# Editing a minibinder against bacterial L-rhamnose mutarotase

Target, bacterial L-rhamnose mutarotase: MPSYAWVLGVRPGYEDEYRRRHDELWPEMADCLRAAGIRNYHIFRHGLTLFGYFETDDLEATITALREDPVNRRWSDYMADIMQVDLDPRTGFPFLLPRQWSLD

Starting binder: QPEPISIATLLKIYRALFRVLKANAESPDAQALKERALRLFDEAVERLPEDDRQQQARYIESMRQSLILAVEDPDATGLFFFF

Folding the sequences together gives this model.
Amino acid sequence: MPSYAWVLGVRPGYEDEYRRRHDELWPEMADCLRAAGIRNYHIFRHGLTLFGYFETDDLEATITALREDPVNRRWSDYMADIMQVDLDPRTGFPFLLPRQWSLD
Amino acid sequence: QPEPISIATLLKIYRALFRVLKANAESPDAQALKERALRLFDEAVERLPEDDRQQQARYIESMRQSLILAVEDPDATGLFFFF
């Protein structure tokens, strides 16, 4: 299953709040991510930097599903005040990191 | 002074502007609509608290570039969510 990674930020002082909001993830947002085909989703943090890793068999379908889901729109509105984001304006999605290496 | 807005309100304004621009991208008026939308967006950005403008600068720039691409790039789809 193909894997992807992104880098985003959290605003200073909101590190614990970021964790808390994900610990209390809305059940419908979890359903949204699964329905989009996302698997093995992990978010790591170092300082203010967030590193996301996820897997999907069809990235274009995943992006389309997330773009069209009103639950994901509400989640985005909810998270906006504590995030530092740099989105690709062409795709509307975070800039995905180039793969440097992999091992099965 | 106009009442401050939140980044969530700016996102709603951005989405409305993107939809209008995308729907009219092939119109003879597309460039004029783009300039008006950018002006409205920039005015909305000025209503954010200063701390929000500084902390969210990259996101605001992504929104602004997305509005330009709504007219300039037929494949542009708009910003839509966070992880």

All structures and binding effects here were computed, not measured, and may be mistaken.

1. The first round paired T77S with F82P in the binder's tail. T77 hydrogen-bonded to target R67 and the T91 backbone, while F82 grazed target N72 and W75. Predicted binding held steady, and the starting design remained the reference. S77 lost the R67 bond and P82 lay against target M29, L66 and N72, possibly an even trade.

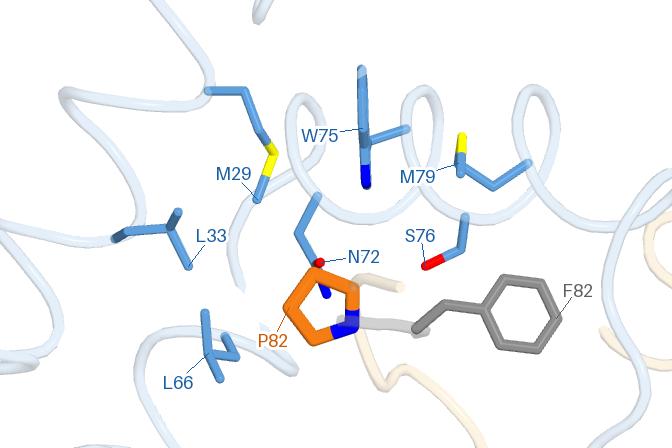
F82P near target M29, L66 and N72, with the old side chain gray, the new one orange and target residues blue. Each close-up shows one of several predicted models, with close polar atoms joined by dashes; a bond that most other predictions lack is treated as absent in the text.

2. D52E and R58V altered binder helix 3, where D52 formed a salt bridge with target R11 and R58 leaned on target D86. Computed binding went down. Both replacements kept those contacts, but binder D51 lost its bridge to R11, and binder Q55 and Q56 lost hydrogen bonds, suggesting a less well seated helix.

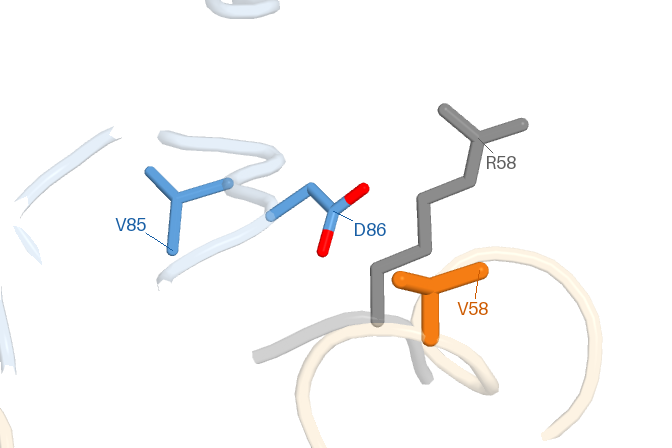
R58V beside target V85 and D86.

3. Q55F was combined with F82P. Q55, in helix 3, touched target R11 and hydrogen-bonded to target Q84; F82 made only glancing contact. The pair was predicted to boost binding and became the reference. F55 exchanged a side-chain hydrogen bond for packing against target M83 and Q84, while P82 merely brushed target S76. Since F82P had brought no gain in round 1, the new ring was the likelier contributor.

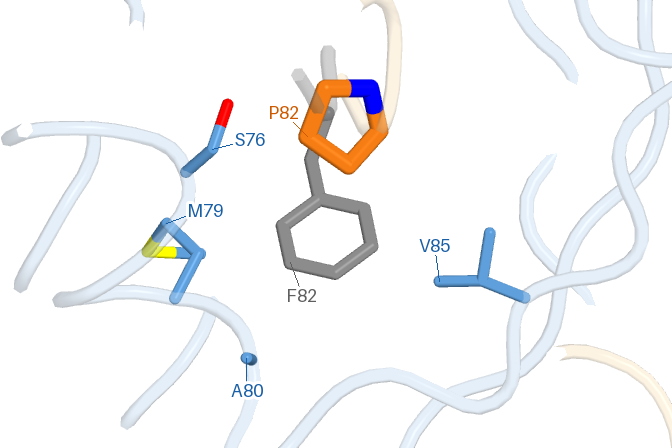
F82P near target S76, M79, A80 and V85.

4. F55N and P82N replaced the ring lying on target R11, M83 and Q84 and the proline near target S76. Computed binding was about level, so the reference stayed. N55 restored a side-chain bond to Q84, and N82 engaged target S76, M79 and M83, perhaps offsetting the lost packing.

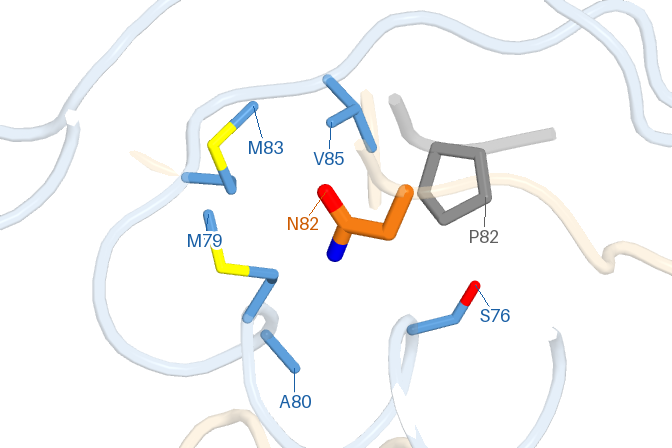
P82N with target S76, M79 and M83.

5. F55N again removed the ring from target M83, now alongside S66W at a helix 3 serine that skimmed target P89. Predicted binding fell sharply. The complex could not be modelled reliably, leaving no contacts to interpret. With N55 tolerated in round 4, tryptophan's bulk was the more plausible cause.

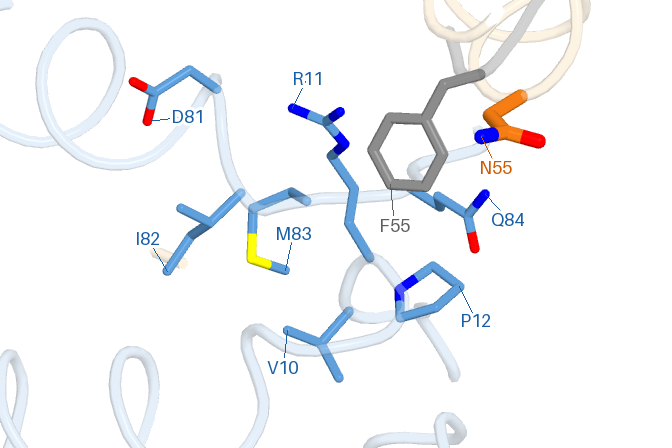
F55N near target R11, M83 and Q84.

6. G78N and F81I changed the tail, where G78 lay loosely by target T91 and G92, and F81 nestled among target W6, F54, F93 and P94. The edits were predicted to diminish binding. N78 made little contact, and I81 shifted to target S76, A80, M83 and V85. Leaving an aromatic cluster well suited to phenylalanine may have been the cost.

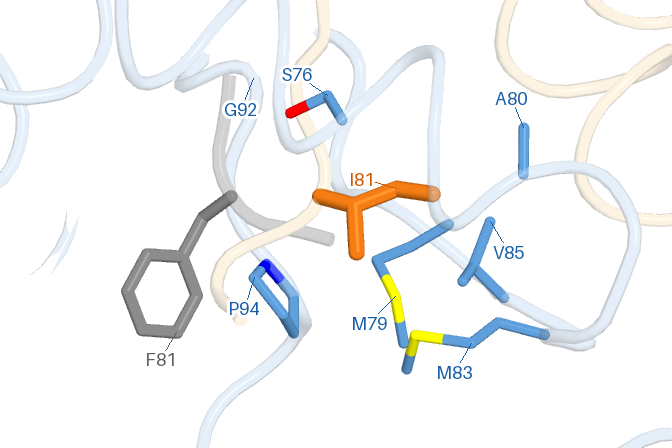
F81I among target S76, A80, M83 and V85.

7. R58T and F80M replaced the arginine against target D86 and a tail ring against target I63, L66, R67, G92 and F93. Modelled binding hardly moved, and neither edit was kept. T58 added a hydrogen bond to the target V85 backbone, while M80 covered most of the old patch, apparently an adequate hydrophobic substitute.

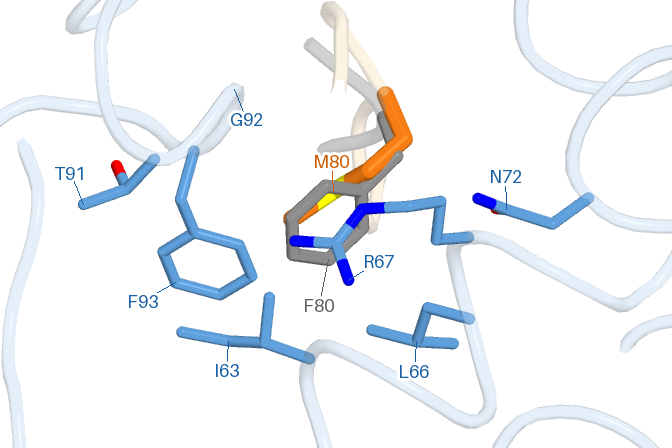
F80M with target I63, R67, G92 and F93.

8. F55Y added a hydroxyl to the ring on target R11, M83 and Q84, while F83M replaced the terminal residue, which lightly touched target L8, H22, Y41 and W75. Computed binding declined. Y55 bonded to the backbone of target V10 and R11, and M83 met target L33, Y41 and W75. These added contacts did not explain the decline.

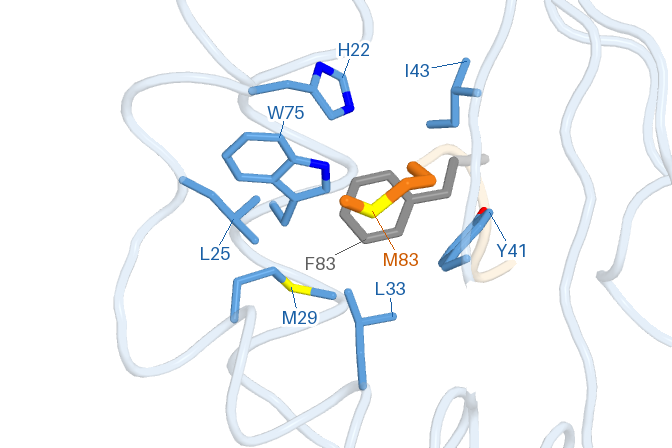
F83M near target L33, Y41 and W75.

9. R58Y and L69Q both lay in helix 3, where R58 touched target D86 and L69 rested on target P89 and R90. Predicted binding went down. Y58 still reached D86, but Q69 found no lasting partner, and binder F81 lost target F93. A polar amide probably suited the proline surface less than leucine had.

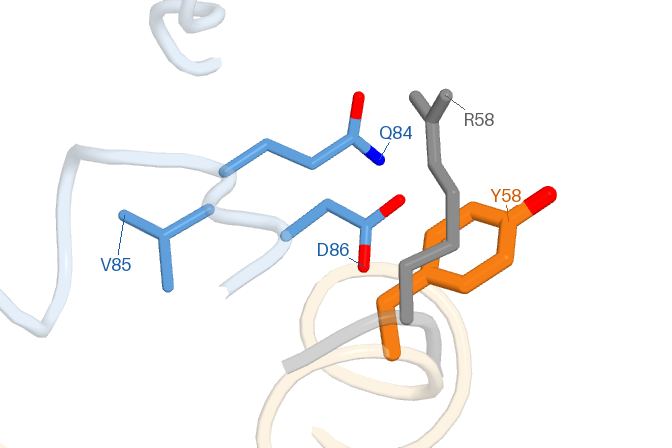
R58Y beside target Q84, V85 and D86.

10. R58M and F83L changed the neighbor of target D86 and the terminal ring loosely placed by target H22 and W75. Together they diminished computed binding. M58 added target Q84, and L83 contacted a pocket including target L33, Y41 and W75. Binder F81 again lost target F93, so disruption nearby may have outweighed these gains.

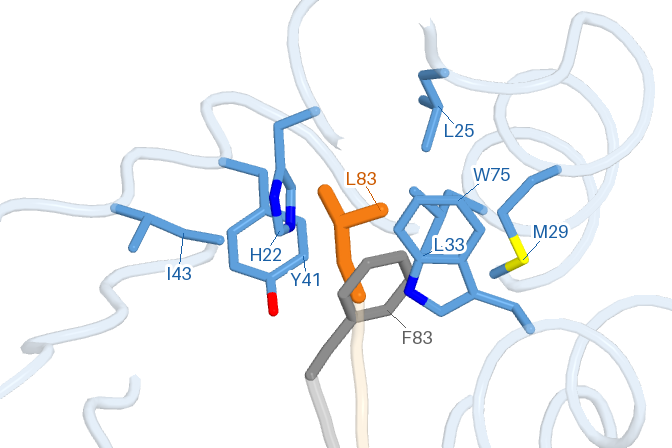
F83L among target H22, L33, Y41 and W75.

11. T77S and F80S shrank two tail residues that both touched target I63 and R67, with F80 also covering target L66, G92 and F93. Computed binding went up, giving a new reference. S77 kept R67, while S80 hydrogen-bonded to target N72 and touched target R73. In this design binder P82 lay on target L33 and L66, and binder F83 against target L8, M79 and M83. The small polar residue at 80 may have let the whole tail settle differently.

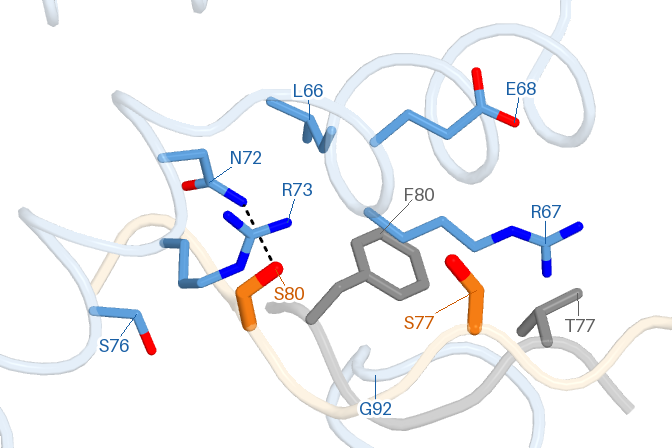
F80S and T77S near target R67, N72 and R73.

12. R15Y came with P82Y. R15, in helix 1, formed a salt bridge with target D77 while sitting near the like-charged target R73; P82 touched target L33 and L66. Predicted binding dropped steeply. Y15 kept R73 but lost the bridge, and Y82 reached target H22, M29 and W75. Either the missing charge pair or a bulkier, more flexible tail could have been responsible.

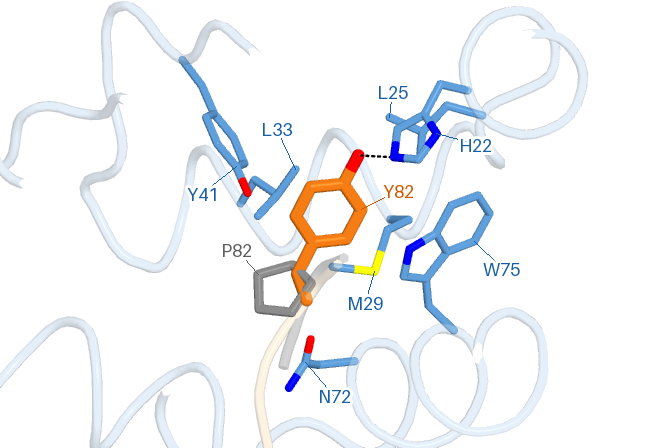
P82Y with target H22, M29, Y41 and W75.

13. L11H and F83L replaced a helix 1 leucine against target D77 and the terminal ring against target L8, S76, M79, M83, V85 and L87. They were predicted to diminish binding greatly. H11 hydrogen-bonded to D77, but L83 no longer reached L8 or L87, and binder P82 lost its backbone bond to target Y41. Leucine perhaps filled this hydrophobic site poorly, though the histidine could have shared the blame.

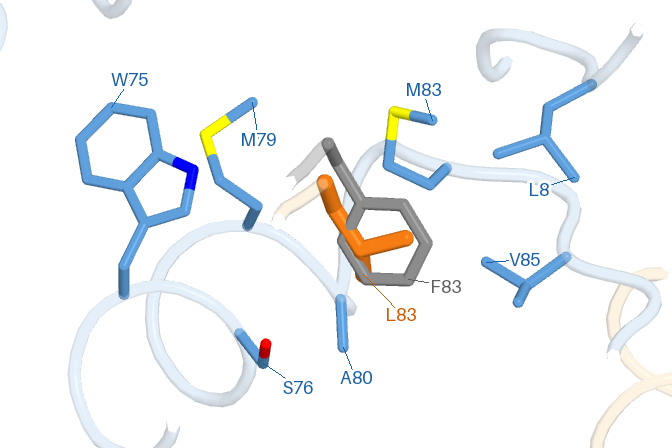
F83L near target L8, M79, M83 and V85.

14. S77I and S80E enlarged the serines that touched target R67 and target N72 and R73, respectively. Computed binding went far down. I77 spread onto target I63 and T91, while E80 left N72 for target R67 and G92 without forming a salt bridge. The larger side chains seemingly undid the tail arrangement of round 11.

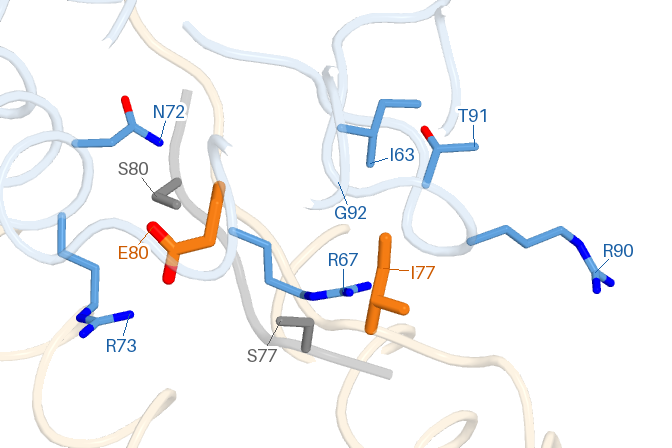
S80E and S77I with target I63, R67, N72 and G92.

15. I7L changed a helix 1 residue touching target D81, and G78D a tail glycine with no consistent partner. Predicted binding rose, and both edits entered the reference. L7 lay against target A80, and D78 formed a salt bridge with target R73. An acid plausibly suited this arginine, which also had binder R15 close by, although neither edit was tested alone.

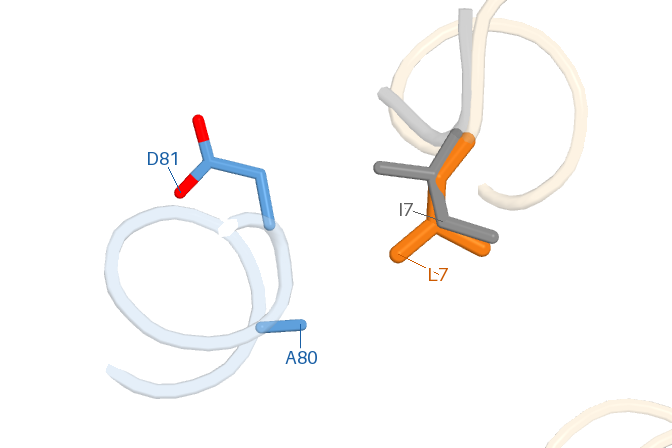
I7L beside target A80 and D81.

16. D52P and R58F replaced the helix 3 partners of target R11 and D86. The result was a fall in computed binding. F58 still touched D86, but P52 made no stable contact, and binder D51 took over the salt bridge to R11. That substitute may have been poorer, or proline may have strained the helix.

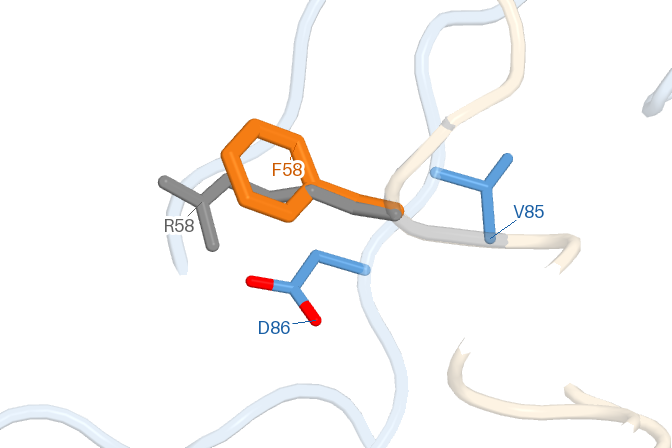
R58F next to target V85 and D86.

17. R15L and L79I changed the arginine paired with target D77 and a tail leucine on target P89. Modelled binding diminished. L15 touched only target R73; I79 gained target L87 and G92, while binder S80 lost its packing against target N72. As in round 12, the D77 bridge seemed worth more than relief from repulsion by R73.

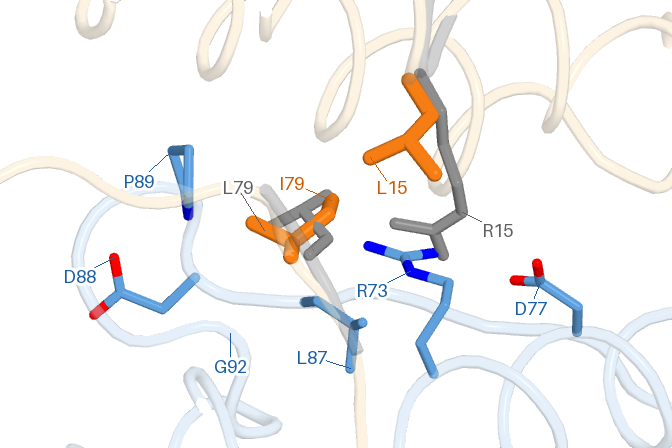
L79I and R15L with target R73, D77, L87 and P89.

18. D78G and S80F restored the starting residues where D78 paired with target R73 and S80 bonded to target N72. A large loss in predicted binding followed. G78 made scant contact, and F80 returned to the patch around target I63 and L66. Its broad packing apparently could not replace the polar contacts.

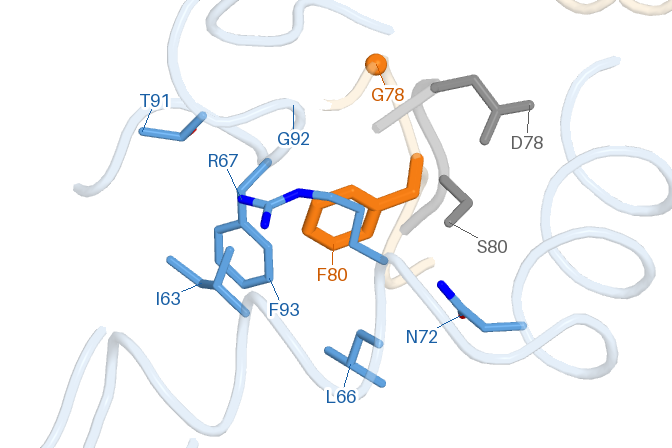
S80F and D78G near target I63, L66, N72 and G92.

19. L7H and L79Y replaced the leucines against target A80 and P89. Computed binding went down sharply. H7 stayed on A80, but Y79 moved to target I63, L66, R67, G92 and F93, and binder F81 lost target L87. A ring on the patch once held by binder F80 may have pulled the tail out of place.

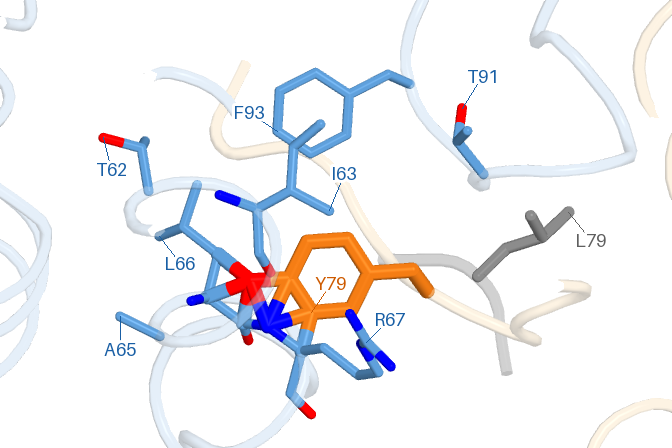
L79Y among target I63, L66, R67 and F93.

The best design was the reference from round 15, carrying I7L, Q55F, T77S, G78D, F80S and F82P. Its interface was modelled with confidence, and its predicted binding far exceeded that of the start.

Final binder: QPEPISLATLLKIYRALFRVLKANAESPDAQALKERALRLFDEAVERLPEDDRQFQARYIESMRQSLILAVEDPDASDLSFPF

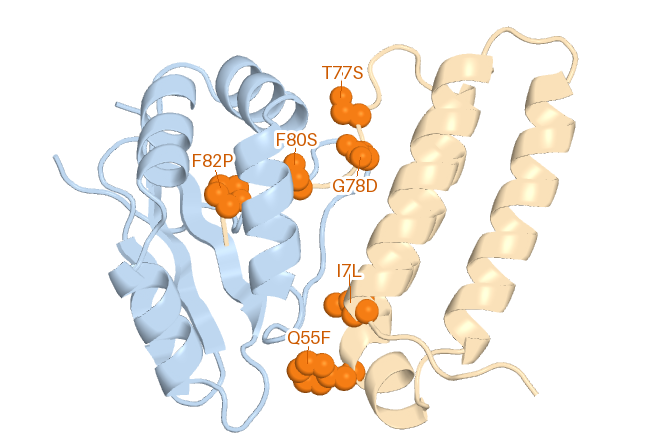
The final complex, with the target pale blue, the binder pale orange and side chains that differ from the start as orange spheres.

The predictions favored a binder tail with small polar residues ahead of a hydrophobic tip: serine at 77, aspartate at 78 facing target R73, and serine at 80 facing target N72. The tip fared best with phenylalanine at 81 against target W6 and F93, proline at 82 against target L33 and L66, and phenylalanine at 83 against target L8, M79 and M83.

On the helices, they favored charge pairs from binder R15 to target D77 and from binder D52 to target R11, phenylalanine at 55, and leucines at 7, 11 and 69. Binder Y59 and S62, never edited, hydrogen-bonded to the target backbone at V85 and L87.

Because edits came in pairs, these individual preferences remained inferences. The predictions argued against rings at 66 or 79, enlarging S80, replacing the rings at 81 and 83 with aliphatic side chains, and removing the salt bridges at 15, 52 and 78. Extra contacts at one position often failed to help when a neighbor was displaced.